The starting design is a 63-residue minibinder that sits mainly against loops of its target, a reelin domain-containing protein from Cicadellidae. None of these binders has been made or tested, so all structures and outcomes are predictions.

Target: MTSVTNKAALWCALVHVVLSRPDGLPWPDSCESLSPGNNVPPQTGPMPFELSIDDNKITWDGCIYITIKGQEPEQFAGFMVQARDNKTGAVVGYFREADDVKLMNCFGKPENTAININYLPKDEVIMRWFPDNRYTGIVHIYATIAKDYMEQVYWLKQRTKPIKVTRSKDVFYE

Starting design: MTTLFGPFDPEILQVDLQAYLNFRRDADPDSPKDRRRIASQVAVLRRFLTAEELAEAERRHRR

Folding the sequences together gives this model.
Amino acid sequence: MTSVTNKAALWCALVHVVLSRPDGLPWPDSCESLSPGNNVPPQTGPMPFELSIDDNKITWDGCIYITIKGQEPEQFAGFMVQARDNKTGAVVGYFREADDVKLMNCFGKPENTAININYLPKDEVIMRWFPDNRYTGIVHIYATIAKDYMEQVYWLKQRTKPIKVTRSKDVFYE
Amino acid sequence: MTTLFGPFDPEILQVDLQAYLNFRRDADPDSPKDRRRIASQVAVLRRFLTAEELAEAERRHRR
């Protein structure tokens, strides 16, 4: 018997008694705040990562590619990403699965929040955001990015340039 | 209890270990970037696992 299996089983037993991992459950407080909820204040200086988008104008049948990338040699462990309407602040649109990305539901709406699937150090993560059908307006992509799971160092609600979403040319009812 | 970054969730360690093993299997051994990513992932896992435990997990995953 190797100690890896026994040590993992011991950790499981100890943590299962104390904590319950939510599976598929929304994070109501994190959904609004984009904060990890750990009472650690966020970093106040510029983050050592780049949050970028591939376009600033799409129709509602298009998508935006969002990239989080460490500025060499910096790596990040976690992220929580949403698009929010600039007038209402409401979380809008949805994401699809991608490498290193897990989806969650905030405010009862499906797949509108993208989070890390694991906490290992990453150099780059790319994800896609899609407007809701017939949505028009201006959104910003917001991301909270954590450098190291164990150190709890993170930058809160980093924001992209605005993205204008306009009606699809293919939608014709008159 | 509600912290996303707590160190004592064994399911997170298992997810992280499996993600590391998958990346290590697929990494390019001649890529300095991949070698650096492996090293940083090992450094994180070594906070919870001994070198012997990690080596044993690596051996088992090759199968």

The binder's first helix places Ile12 and Asp16 against target Tyr119. Its second lays Ser40, Gln41 and Val44 over target Leu120 and Pro121, flanked by salt bridges from Arg36 to target Glu72 and from Arg47 to target Asp148 and Glu151.

The first variant, methionine 1 to leucine with serine 40 to methionine, is predicted to impair binding. Met1 only grazed the target, whereas Ser40 hydrogen-bonded to target Gln75. Losing that hydroxyl is the likelier cause, though the variant cannot be placed reliably.

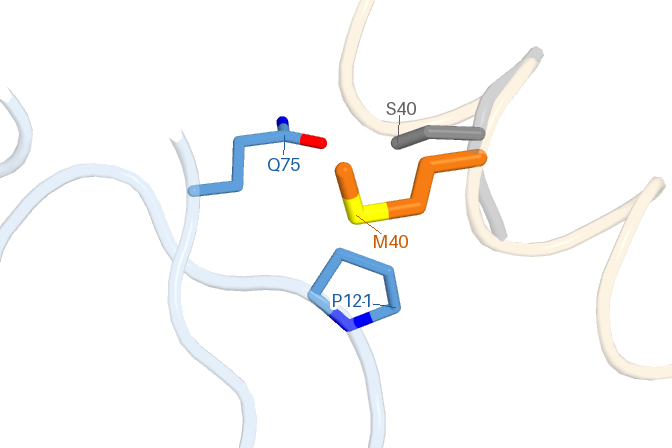
Serine 40 to methionine on the earlier pose, with the old side chain gray, the new orange, and target Gln75 and Pro121 blue. In every panel, a dashed line is a polar contact in that particular model; a bond that most other predictions lack is treated as absent in the text.

Valine 15 to histidine renders the binder less potent in the model. This first-helix valine only brushed target Ile117 and Asn118. A larger, polar ring may fit badly there, but no dependable pose confirms it.

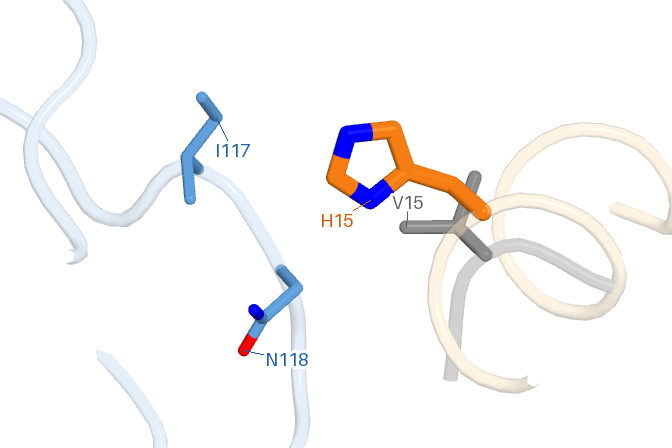
Valine 15 to histidine, beside target Ile117 and Asn118.

The bottom line on aspartate 16 to alanine with serine 40 to isoleucine is poorer predicted binding. The pose is uncertain, but neither replacement can keep the old side-chain hydrogen bonds, to the target's Tyr119 backbone and Gln75 respectively. Either loss could matter.

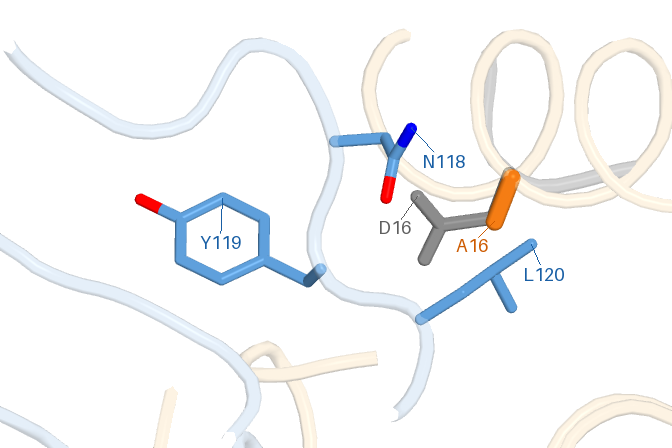
Aspartate 16 to alanine on the earlier pose, with target Asn118, Tyr119 and Leu120.

Model output for glutamate 11 to arginine with isoleucine 12 to valine shows essentially unaltered binding. Position 11 makes no lasting contact either way, and the shorter Val12 leaves target Tyr119. New contacts in the shifted pose, including a salt bridge from binder Arg36 to target Asp123, may compensate. The start remains the running best.

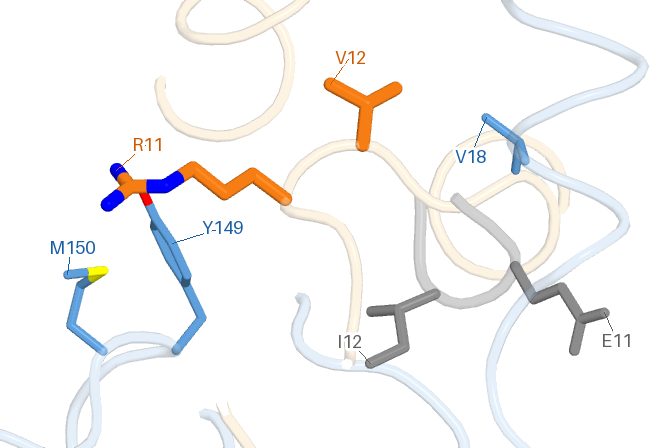
Glutamate 11 to arginine and isoleucine 12 to valine, with target Val18, Tyr149 and Met150.

Aspartate 9 to tyrosine with aspartate 16 to leucine is expected to make the binder less potent. Loop residue Asp9 had no regular partner, so suspicion falls on Leu16, whose side chain cannot hydrogen-bond to the target's Tyr119 backbone. No reliable pose emerges.

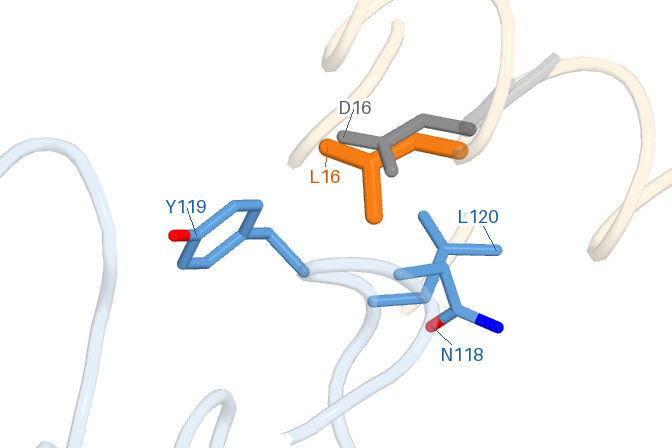
Aspartate 16 to leucine on the earlier pose, with target Asn118, Tyr119 and Leu120.

For alanine 19 to methionine, the computed verdict is poorer binding. The first-helix alanine lay just within reach of target Asn118 and Leu120. Methionine may be too long for that gap, though its placement is unresolved.

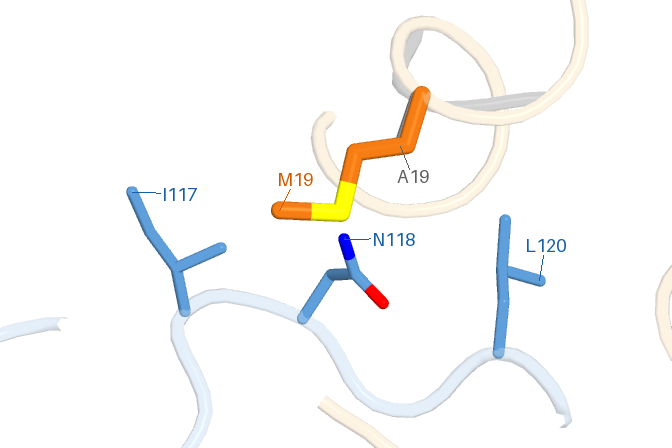
Alanine 19 to methionine on the earlier pose, with target Ile117, Asn118 and Leu120.

Modelling serine 40 to tyrosine gives impaired binding. Serine both bonded to target Gln75 and rested on target Pro121. There is no trustworthy new pose, but this lone edit suggests that an aromatic ring is too bulky here, even with a hydroxyl.

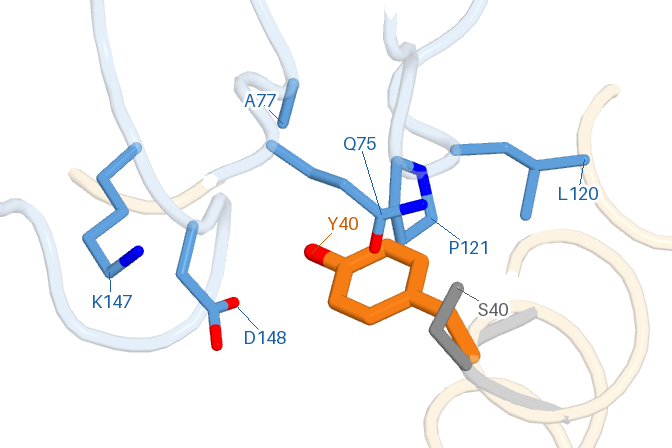
Serine 40 to tyrosine on the earlier pose, amid target residues including Gln75, Leu120 and Pro121.

Glycine 6 to serine with aspartate 16 to asparagine renders the binder far more potent in the prediction. Loop position 6 has no consistent contact before or after, and Asn16 keeps aspartate's hydrogen bond to the target's Tyr119 backbone. As the pose shifts, binder Gln41 gains a hydrogen bond to the target's Pro121 backbone, while binder Leu4 and Arg47 release target Pro36 and Asp148. A neutral amide, able to donate as well as accept hydrogen bonds, may suit this loop better than a carboxylate, but neither edit is tested alone. Both enter the running best.

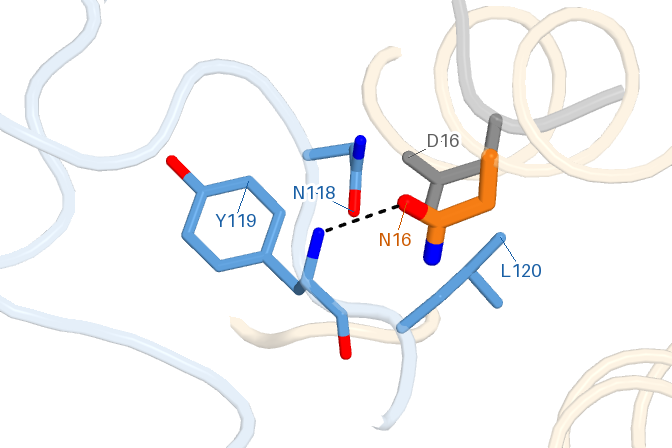
Aspartate 16 to asparagine, with target Asn118, Tyr119 and Leu120.

The bottom line on serine 40 to phenylalanine is far poorer predicted binding. As with tyrosine, no clear pose forms. The ring cannot replace serine's hydrogen bond to target Gln75 and probably crowds target Pro121.

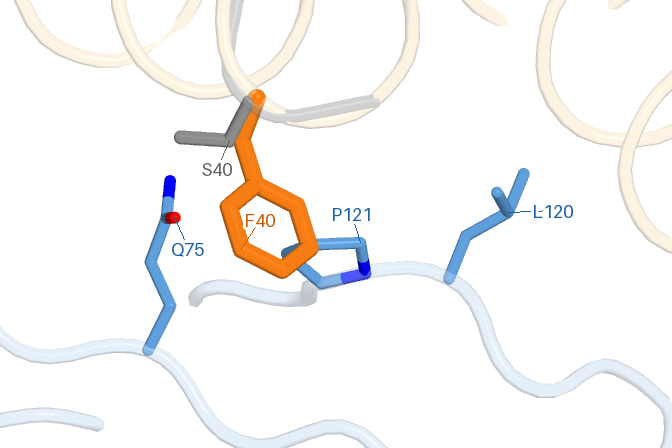
Serine 40 to phenylalanine on the earlier pose, with target Gln75, Leu120 and Pro121.

Model output for proline 7 to isoleucine with glutamine 41 to valine shows severely impaired binding. Pro7 lay against target Tyr149, and Gln41 bonded to the target's Pro121 backbone. A looser binder loop or the missing amide could be responsible; the new contacts are uncertain.

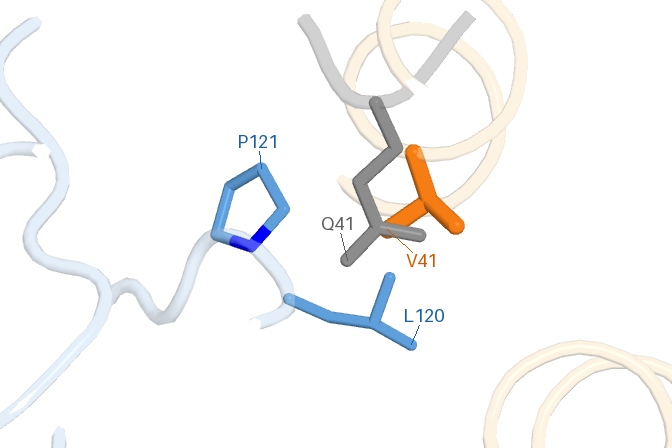
Glutamine 41 to valine, beside target Leu120 and Pro121.

Arginine 37 to lysine with serine 40 to arginine leaves the binder far less potent in the model. Lys37 keeps the salt bridge to target Asp100, while Arg40 trades the hydrogen bond to target Gln75 for a bridge to target Asp123. The binder shifts, losing Arg36's bridge to target Glu72 and Gln41's backbone bond. One new charge pair apparently cannot repay those losses.

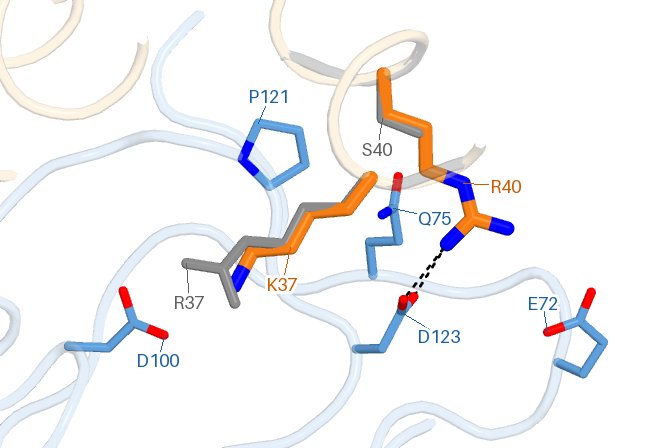
Serine 40 to arginine and arginine 37 to lysine, with target Glu72, Gln75, Asp100, Pro121 and Asp123.

For glutamate 11 to asparagine with arginine 37 to aspartate, the computed result is poorer binding. Position 11 gives up only a glancing contact. Position 37 loses its bridge to target Asp100 and brings negative charge near target Asp123, suggesting repulsion. The binder's Arg36 bridge and Gln41 hydrogen bond also disappear.

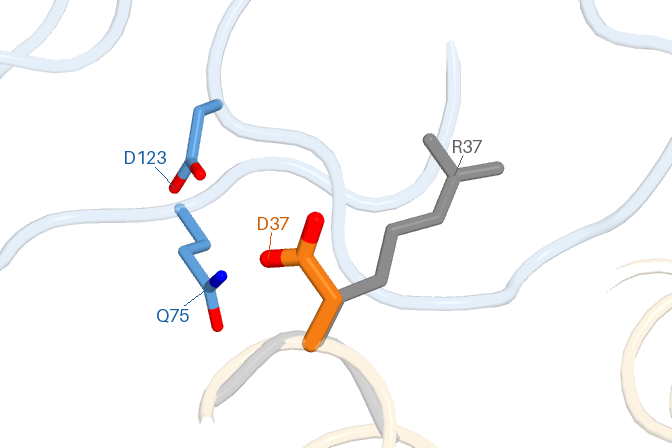
Arginine 37 to aspartate, with target Gln75 and Asp123.

Modelling isoleucine 12 to tryptophan gives improved binding. Isoleucine rested on target Tyr119, while the broad indole also reaches target Tyr149, and binder Phe5 gains a backbone hydrogen bond to target Tyr119 as the pose adjusts. Spanning both tyrosines plausibly explains the gain, and Trp12 joins the running best.

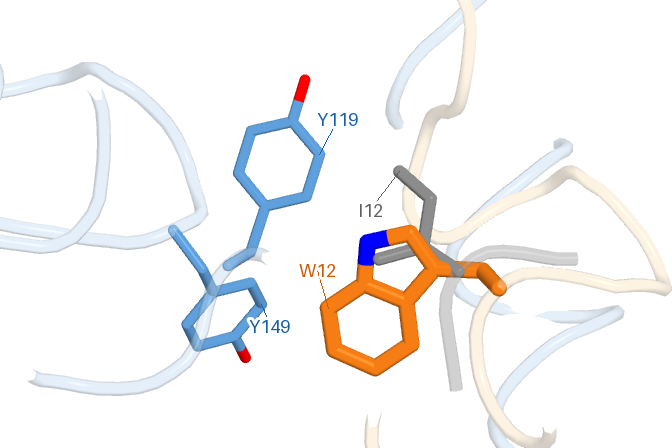
Isoleucine 12 to tryptophan, with target Tyr119 and Tyr149.

Serine 40 to asparagine with glutamine 41 to isoleucine is predicted to render the binder far less potent. The old pair hydrogen-bonded to the target's Gln75 and Pro121 backbone. Isoleucine has no amide, and even polar asparagine may be too large, but without a credible pose the blame stays open.

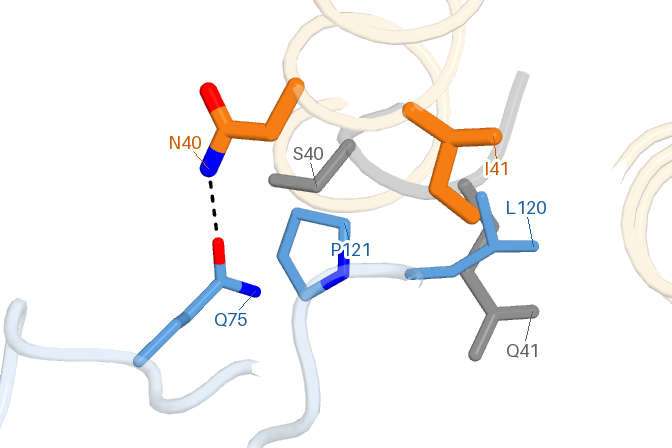
Serine 40 to asparagine and glutamine 41 to isoleucine, with target Gln75, Leu120 and Pro121.

The bottom line on threonine 2 to proline with threonine 3 to serine is little change in predicted binding. Both loop threonines only skimmed the target. Pro2 now meets target Asn38 and Ser3 hydrogen-bonds to target Tyr119, but binder Phe5 loses its bond to that tyrosine, perhaps an even trade. Neither edit is kept.

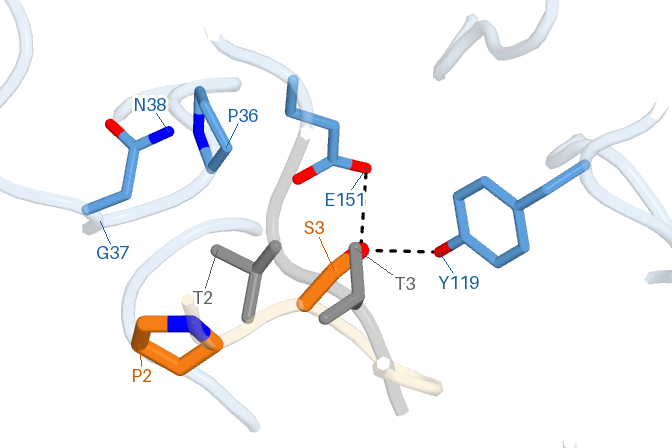
Threonine 2 to proline and threonine 3 to serine, with target residues including Pro36, Asn38 and Tyr119.

Model output for glutamine 14 to leucine shows impaired binding. The first-helix glutamine had no stable partner, and its replacement scarcely reaches the target's own Leu14. The shifted pose adds packing on target Leu10 and Val18, so the contacts do not explain the decline.

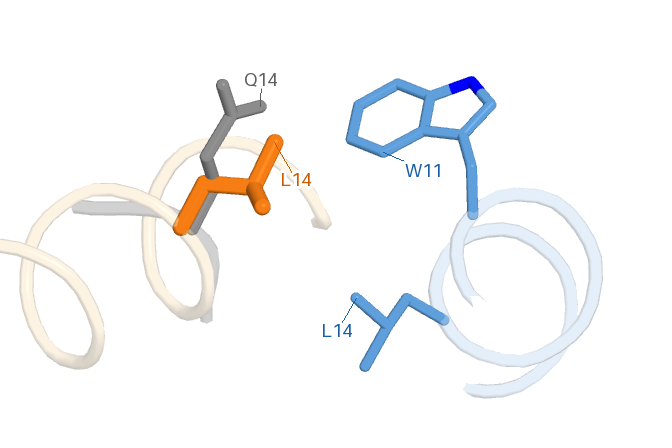
Glutamine 14 to leucine, with target Trp11 and Leu14.

Phenylalanine 48 to valine with arginine 60 to leucine makes the binder far less potent in the model. Second-helix Phe48 leaned on target Tyr149, which valine fails to reach, and binder Phe5 loses its hydrogen bond. Third-helix position 60 has no persistent contact either way, making the lost ring the likelier cause.

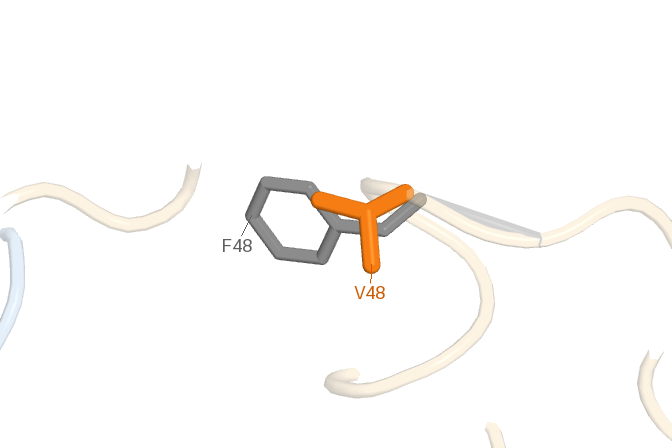
Phenylalanine 48 to valine, with no target residue close enough to draw.

For aspartate 9 to threonine with leucine 54 to isoleucine, the computed verdict is improved binding. Neither the loop position nor the third-helix position holds a target contact, before or after. Binder Arg37 gains a hydrogen bond to the target's Pro121 backbone in the shifted pose, suggesting an indirect effect of either edit or both. Both are carried forward.

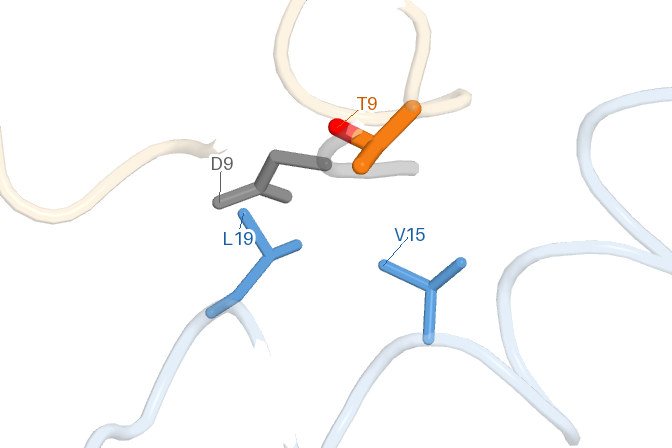
Aspartate 9 to threonine, with target Val15 and Leu19.

Modelling tyrosine 20 to phenylalanine with valine 44 to tyrosine gives greatly impaired binding. Position 20 grazes target Leu120 either way. Val44 nestled among target Leu120, Pro121 and Tyr149, whereas Tyr44 exchanges the last for target Tyr119 in a different pose. Its bulk may force that rearrangement.

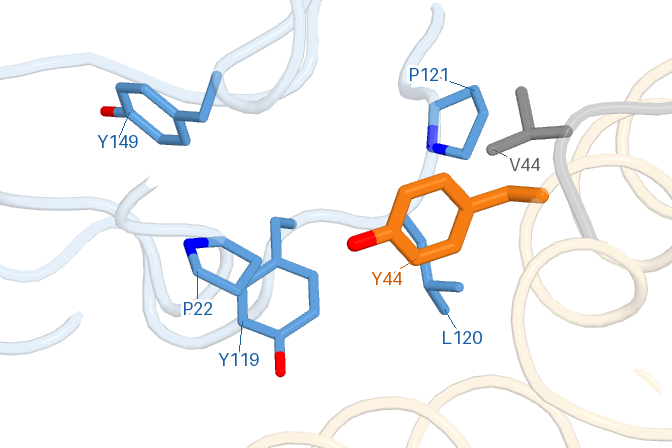
Valine 44 to tyrosine, with target Pro22, Tyr119, Leu120, Pro121 and Tyr149.

The best design overall carries Ser6, Thr9, Trp12, Asn16 and Ile54. Its interface is confidently modelled, and it is predicted to bind far better than the start.

Final design: MTTLFSPFTPEWLQVNLQAYLNFRRDADPDSPKDRRRIASQVAVLRRFLTAEEIAEAERRHRR

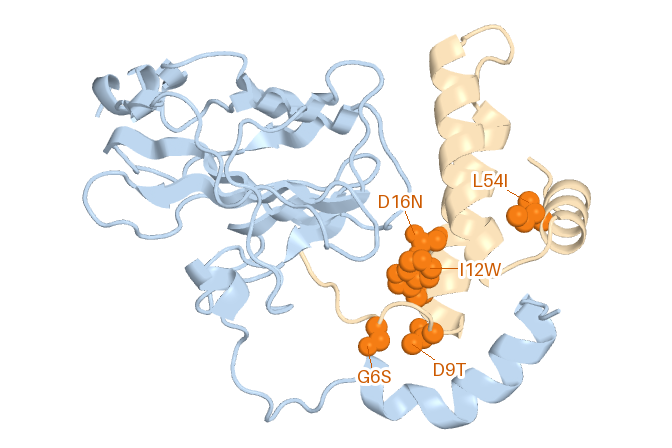
The final complex, with the target pale blue, the binder pale orange and the edited side chains as orange spheres.

The predictions favor a binder that grips the target's Tyr119 to Pro121 loop with hydrogen bonds and close packing. On the binder, that means neutral amides at 16 and 41 for the target backbone, tryptophan at 12 across target Tyr119 and Tyr149, and probably an aromatic ring at 48 for the latter. Arginines at 36 and 37 complement target Glu72 and Asp100. Size appears limited at binder positions 19, 40 and 44, where alanine, serine and valine are favored.

Avoid enlarging binder Ser40, since every variant that does so fares worse in the model. Single edits also argue against histidine at 15, methionine at 19 and leucine at 14. Paired edits warn, less conclusively, against nonpolar side chains at 16 or 41, an acid at 37, a large ring at 44 and a small side chain at 48.